User: The target is the nickel-binding C-terminal domain protein of an archaeal NikR transcription factor: MAASITISYERDATKGQISEIQHSFGDIISTFLHAHVDEDYCLEVIVVKGEADTIRKLVDAFRTNEYISQIKVSILKTPKKPST
The starting binder is an antibody Fv: VH: QVQLQESGPGLVKPSETLSLTCTVSGGSISDDDDVWGWIRQPPGKGLEWIGSILGSGSTFYNPSLKSRVTISVDTSKNQFSLKMNSMTAADTAVYYCARTGYFYRYGRLVRERSLFHYWGQGTLVTVSS VL: QSALTQPPSVSGAPGQRVAISCTGSSADIAVRSRKHWYQQLPRTAPKLLIYGNSNRPSGVPDRFSGSQSGTSASLVITGLQPEDEADYFCQSHDFLAITWVFGTGTKVTVL

In silico complex, binder last:
Amino acid sequence: MAASITISYERDATKGQISEIQHSFGDIISTFLHAHVDEDYCLEVIVVKGEADTIRKLVDAFRTNEYISQIKVSILKTPKKPST
Amino acid sequence: QVQLQESGPGLVKPSETLSLTCTVSGGSISDDDDVWGWIRQPPGKGLEWIGSILGSGSTFYNPSLKSRVTISVDTSKNQFSLKMNSMTAADTAVYYCARTGYFYRYGRLVRERSLFHYWGQGTLVTVSS
Amino acid sequence: QSALTQPPSVSGAPGQRVAISCTGSSADIAVRSRKHWYQQLPRTAPKLLIYGNSNRPSGVPDRFSGSQSGTSASLVITGLQPEDEADYFCQSHDFLAITWVFGTGTKVTVL
Repeated sequence: MAASITISYERDATKGQISEIQHSFGDIISTFLHAHVDEDYCLEVIVVKGEADTIRKLVDAFRTNEYISQIKVSILKTPKKPST
Repeated sequence: QVQLQESGPGLVKPSETLSLTCTVSGGSISDDDDVWGWIRQPPGKGLEWIGSILGSGSTFYNPSLKSRVTISVDTSKNQFSLKMNSMTAADTAVYYCARTGYFYRYGRLVRERSLFHYWGQGTLVTVSS
Repeated sequence: QSALTQPPSVSGAPGQRVAISCTGSSADIAVRSRKHWYQQLPRTAPKLLIYGNSNRPSGVPDRFSGSQSGTSASLVITGLQPEDEADYFCQSHDFLAITWVFGTGTKVTVL
């Protein structure tokens, strides 16, 4: 399963909570793009690939996080490999 | 304007299952990503978080209670519910339902998902023979 | 047992300053996260008093203030009033376990 997760969060997120969440899910994170929206908020697009349940846990950690103001998730199915 | 009200039995026998419902008015469970919680307080004691549910149906439980707690949502009735199995005298408490709220941060109105702003009035559940 | 420890009780005369600590192990994510504070008057539901360590919701008097330094958070009441006699709870969130944690609670007595 693959998805893109877009989050907006407070620029001064205390003690790197966003980084700590990403580190805990590093096995499914392929890449991310970081941008400053303004002096108070950041935007980040996180591309993930992995088990659906693990992606859901990451999304839930963001959805309940005190520093995140918005989250958007786009889910794509990965193309299947042919059997050998 | 959002209001929460707990309903259910005030008396439960030992070993039975507690079933409580929180009815939400002045807002919708399915319309935003609020966190909906159950918190209890034994008489004269502190607050204990039981569990939370998102409008999506994702649930989170206090590890000390998770083996006997189920939280569910019924969006068609605008309600969320608590079931707790195997009740004992130690489970005698006031049970509250609660929800997150909006607050200003950096001049913006932001949902604070890590706290509970709206509370029901609470319902006393006594576990007695 | 809660990860957030508060003194069981504090007391002060009217007009005095009281402080309530909220502490725990730095290994616990909830201890390192923002603290919220609730006031609970007798036989009522908790009421949010301070959010995000130091912010007051509308309607909360400015004699209530909150702060956090490291693993220790504090609620301070200045100009103590008889109506401030209540139970006070700190509360936090573990953003990895996805849990909400209340402190052990403090009874404030006005002498």
Where does it sit?

Reply: It covers helical residues around E20, I21 and D60 to T64, the loop from N65 to Y67, and an acidic patch of E10, D38 and D40 beside Y41. Unprefixed residues are the target's, while HC and LC mark the binder's heavy and light chains, each numbered sequentially. Every structure, and every verdict on binding, is computed rather than measured. Each round is compared with the template, the best design so far.

User: Tell me whether HC V35I/S56T affects binding.

Reply: It seems to: predicted binding improves, making this the template. In CDR-H1, HC V35 only grazes T64, while the longer isoleucine rests against it. HC 56, in CDR-H2, makes no lasting contact either way. Better filling beside T64 may explain the gain, though neither swap is tested alone.

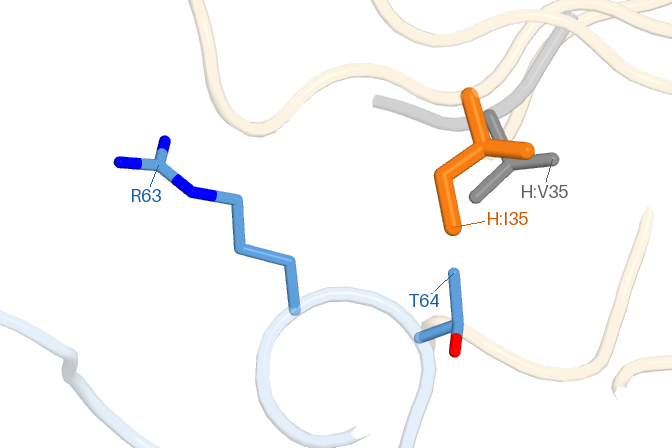
HC V35I near R63 and T64, with the old side chain gray, the new one orange and target residues blue. Throughout, dashed lines are the polar contacts of just the one model drawn; the discussion ignores those that don't recur across predictions.

User: Does HC S58A/F60I with LC L96G weaken or strengthen the grip?

Reply: It weakens the predicted grip greatly. In CDR-H2, alanine loses the hydrogen bond from HC S58 to D60, and isoleucine gives up most of HC F60's contact with D60 and T64. In CDR-L3, glycine leaves I21 without its leucine partner. All three losses could contribute.

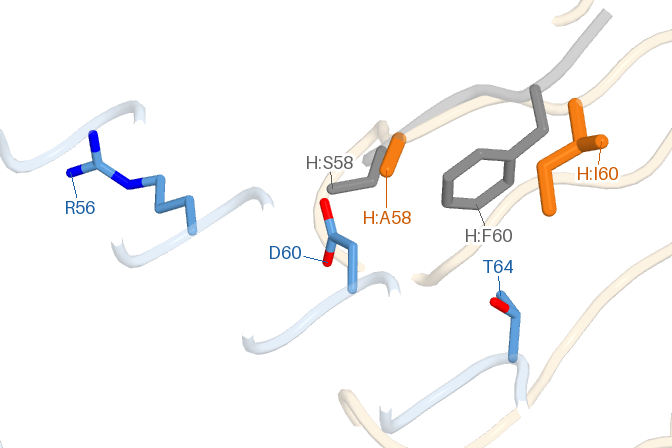
HC F60I and S58A with R56, D60 and T64.

User: What does HC F60H with LC R34H/L96I do to affinity?

Reply: It raises predicted affinity, and becomes the template. HC H60 keeps a ring against D60 and adds a hydrogen bond, which plausibly suits a carboxylate better than phenylalanine does. In CDR-L1, LC H34 trades arginine's salt bridge with E10 for a hydrogen bond to Y67. LC I96 still touches I21.

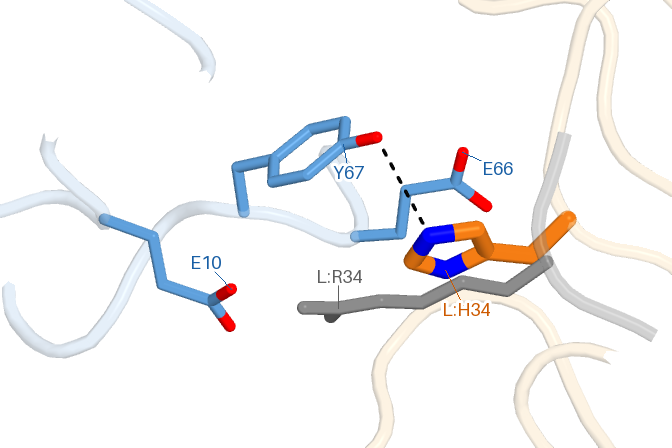
LC R34H with E10, E66 and Y67.

User: Is HC H60K/R113L/S114Y a gain or a loss?

Reply: A large predicted loss, with no reliable placement of the binder. In the template, HC R113 of CDR-H3 hydrogen-bonds to the backbone of R63, I68 and S69, which leucine's side chain cannot do. The swaps also replace HC S114 and H60, hydrogen-bond partners of E66 and D60, so the blame cannot be divided.

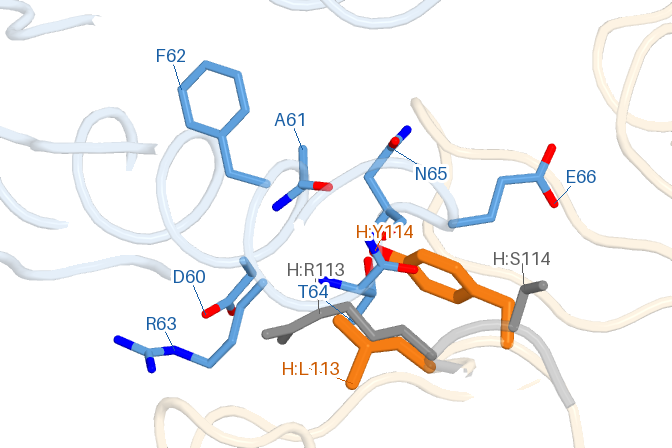
HC R113L and S114Y laid onto the earlier design's pose, beside target residues D60 to E66.

User: Is HC R105I with LC I98E a neutral change?

Reply: No, it is predicted to be very detrimental, and the binding geometry becomes uncertain. Isoleucine cannot replace the salt bridge from HC R105, in CDR-H3, to E10. LC I98, in CDR-L3, lies against D60, A61 and T64, where glutamate would probably face repulsion from D60.

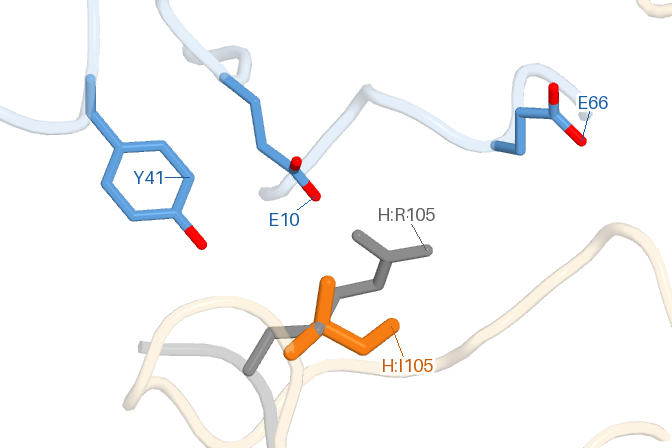
HC R105I laid onto the earlier design's pose, with E10, Y41 and E66.

User: Would HC Y106F with LC H34R/I96L be a stronger or weaker candidate?

Reply: Weaker, the predictions say. HC F106, in CDR-H3, still lies against E10, D40 and Y41 but lacks tyrosine's hydrogen bond to E10. LC R34 regains its E10 salt bridge while dropping the Y67 hydrogen bond, and LC L96 still meets I21. The missing hydroxyl is one possible cause.

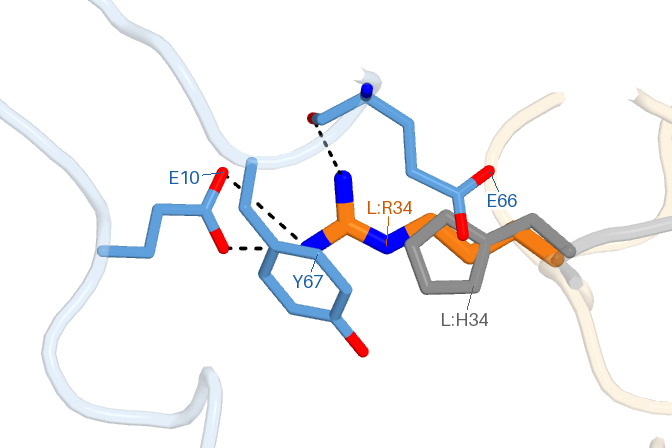
LC H34R with E10, E66 and Y67.

User: Tell me whether HC I35L with LC H34R changes binding.

Reply: It seems to: predicted binding weakens. HC L35 hardly reaches T64, suggesting that isoleucine's branching fits better there. LC R34 again exchanges the Y67 bond for the E10 bridge, and HC R113 shifts away from N65 and I68 toward R63.

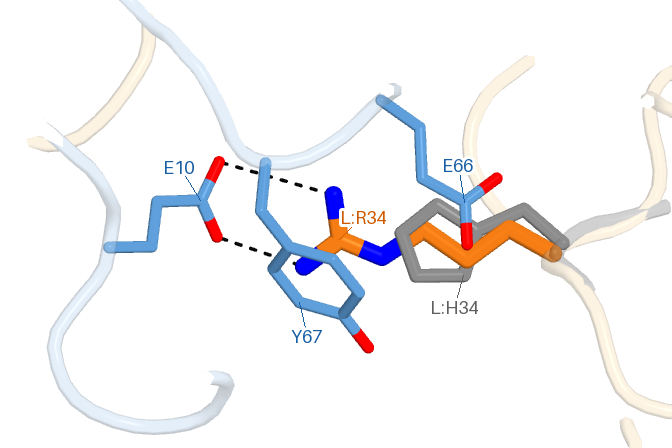
LC H34R beside E10, E66 and Y67.

User: Does HC S58A/R108Y with LC S33H tighten or loosen the grip?

Reply: It loosens the predicted grip sharply, leaving no dependable model of the complex. HC R108, in CDR-H3, forms salt bridges with D38 and D40 that uncharged tyrosine cannot match. HC A58 again lacks the hydroxyl for D60. LC S33, in CDR-L1, only skims Q17 and E66, so histidine's effect is unclear.

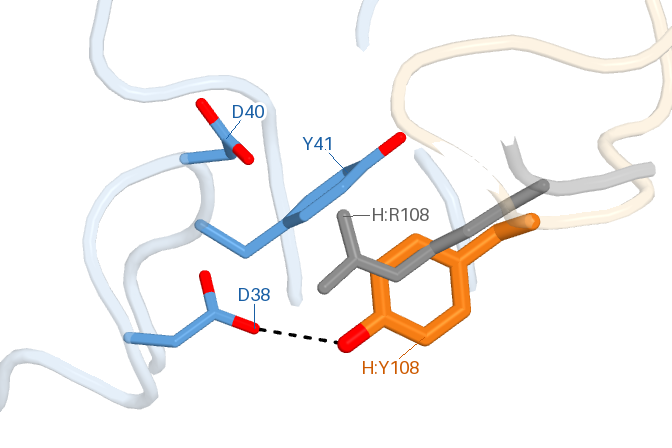
HC R108Y with D38, D40 and Y41.

User: What does HC W36L with LC H34R/I96L do to affinity?

Reply: It raises predicted affinity, and this is the new template. LC R34 bridges to E10 and hydrogen-bonds to the E66 backbone, and LC L96 stays against I21, though HC R108 loses its D40 bridge. The same LC pair fares worse alongside HC Y106F, so the accompanying HC swap matters. HC 36, in CDR-H1, has no stable target contact before or after, so any benefit there is presumably indirect.

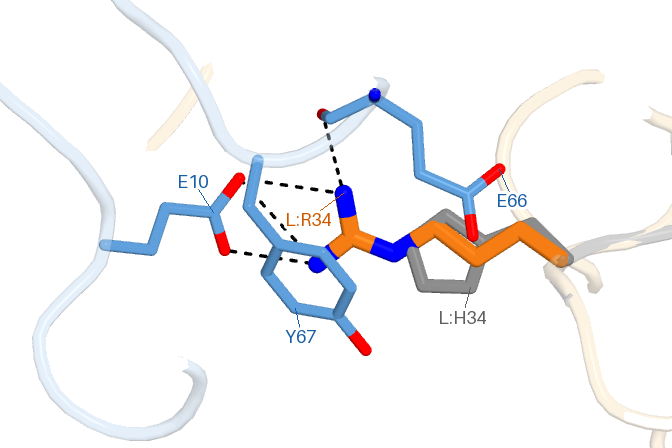
LC H34R against E10, E66 and Y67.

User: Is HC I35S/V110L with LC I98H a gain or a loss?

Reply: A heavy predicted loss, and the binder finds no convincing position. HC I35 and LC I98 both supply hydrophobic contact with T64, which small serine and polar histidine may fail to reproduce. HC V110, in CDR-H3, only brushes Y41 and S69, leaving leucine's part unknown.

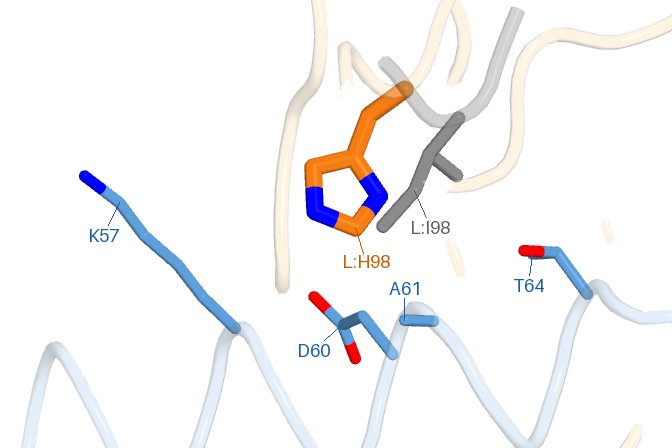
LC I98H with K57, D60, A61 and T64.

User: Is HC L36W/F103V/Y106F neutral for binding?

Reply: No, it is predicted to be strongly detrimental, and the contacts don't explain why. Neither HC 36 nor HC 103, in CDR-H3, engages the target steadily before or after. HC F106 keeps this template's contacts with E10, D40 and Y41, and HC R108 even recovers its D40 bridge. Altered support for the loops is a possibility.

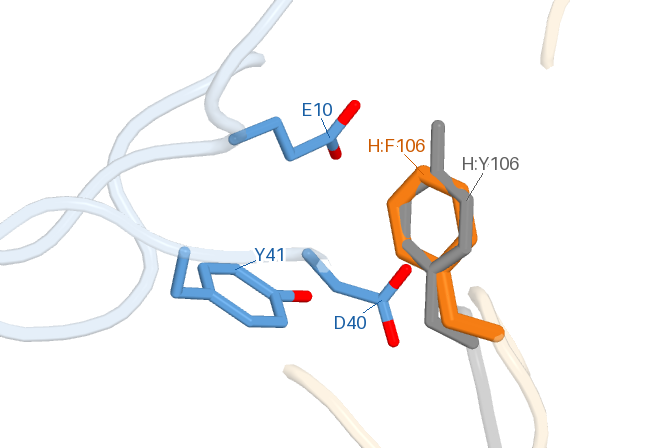
HC Y106F with E10, D40 and Y41.

User: Would HC R113T with LC H93L be stronger or weaker?

Reply: Much weaker, by prediction. HC T113 reaches only T64, giving up arginine's backbone bonds to R63, I68 and S69. In CDR-L3, LC L93 touches T64 but loses histidine's hydrogen bond to its backbone. The exposed backbone here seems to need polar partners with enough reach.

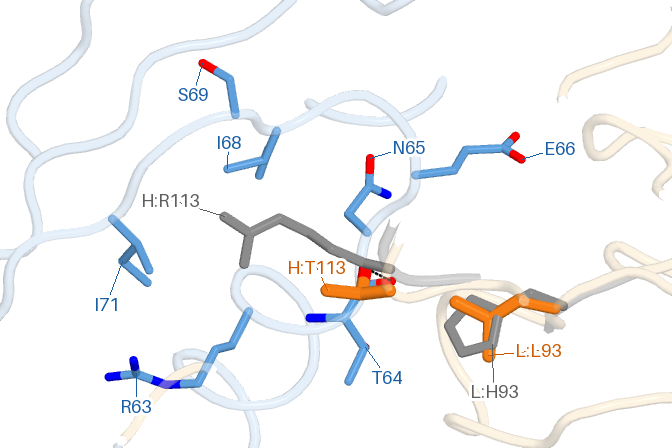
HC R113T and LC H93L with R63, T64, I68 and S69.

User: Tell me whether HC T56H/R105N/S114A affects binding.

Reply: It seems to: predicted binding falls steeply. Short, neutral HC N105 loses the E10 salt bridge and the bond to the E66 backbone. HC A114 touches E66 but cannot hydrogen-bond as serine does. HC H56 stays against R63 and adds a bond to D60, apparently too little to compensate.

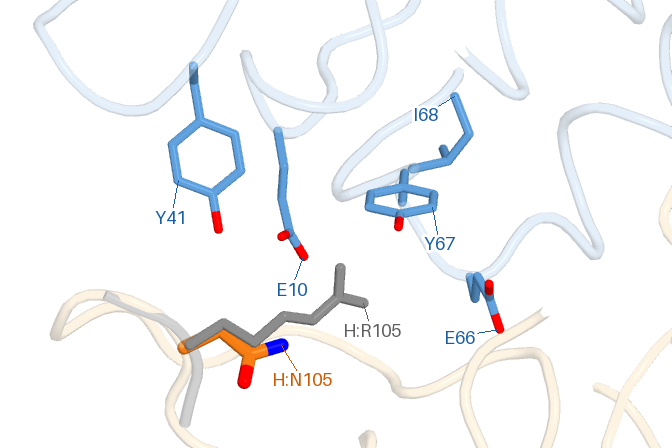
HC R105N with E10, Y41 and E66.

User: Does HC L54S/R113H weaken or strengthen the grip?

Reply: It weakens it severely in the predictions. In CDR-H2, serine abandons HC L54's contacts with D60, R63 and T64. HC H113 keeps the bond to the R63 backbone but falls short of I68 and S69. HC I35 also leaves T64 and HC H60 loses its D60 bond, suggesting a wider loosening along the helix.

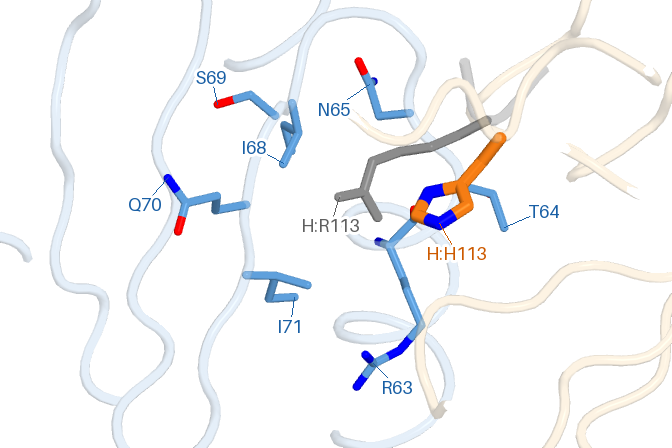
HC R113H with R63, T64, I68 and S69.

User: What does LC S33G/R34Y do to affinity?

Reply: It lowers predicted affinity. LC Y34 stays against E66 and Y67, but offers E10 a neutral hydrogen bond instead of a salt bridge and loses the bond to the E66 backbone. LC G33 remains peripheral, though it may loosen the loop. Lost charge can't be assumed to explain everything, since histidine at LC 34 features in an earlier template.

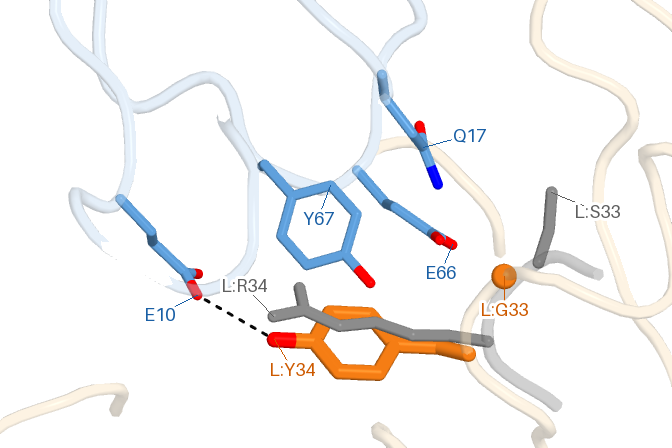
LC R34Y and S33G with E10, Q17, E66 and Y67.

User: Is HC H60F/Y106R with LC F95Y a gain or a loss?

Reply: A large predicted loss. HC F60 cannot hydrogen-bond to D60. HC R106 gains a salt bridge with D40 but surrenders tyrosine's contacts with E10 and Y41. In CDR-L3, LC Y95 stays against Q17, E20 and I21 and adds a hydrogen bond to E20, while LC R32 loses its bridge there. The new bonds apparently don't repay those losses.

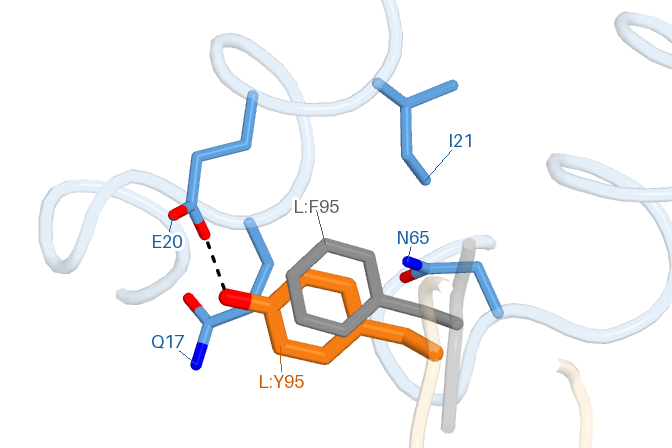
LC F95Y with Q17, E20, I21 and N65.

User: Which design comes out best overall?

Reply: The template from round nine, which carries HC V35I/W36L/S56T/F60H, with the LC back at its starting sequence. It is predicted to bind far better than the start, through a confidently modelled interface: VH: QVQLQESGPGLVKPSETLSLTCTVSGGSISDDDDILGWIRQPPGKGLEWIGSILGTGSTHYNPSLKSRVTISVDTSKNQFSLKMNSMTAADTAVYYCARTGYFYRYGRLVRERSLFHYWGQGTLVTVSS VL: QSALTQPPSVSGAPGQRVAISCTGSSADIAVRSRKHWYQQLPRTAPKLLIYGNSNRPSGVPDRFSGSQSGTSASLVITGLQPEDEADYFCQSHDFLAITWVFGTGTKVTVL

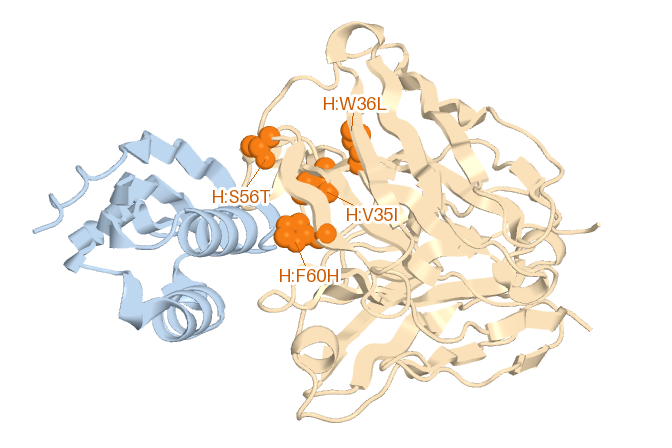
The whole final complex, with the target pale blue, the binder pale orange and side chains that differ from the start as orange spheres.

User: What does this target want from a binder?

Reply: The predictions favor hydrophobic side chains around T64, namely HC I35 and L54 and LC I98 and W100, with LC F95 and L96 covering I21. They favor hydrogen-bond partners at HC S58 and H60 for D60, HC S114 for E66, and LC H93 for the T64 backbone.

They also favor arginine's reach and charge: HC R113 for the backbone of R63, I68 and S69, HC R105 for E10, and HC R108 for D38. HC Y106 supplies a ring against Y41. LC 34 is more tolerant, accepting arginine or histidine depending on context.

The changes to avoid are shortening or neutralizing the CDR-H3 arginines, shrinking the hydrophobic contacts, putting an acid beside D60, and trading a broad aromatic contact for a salt bridge. Because the swaps come in groups, each position's role remains an inference.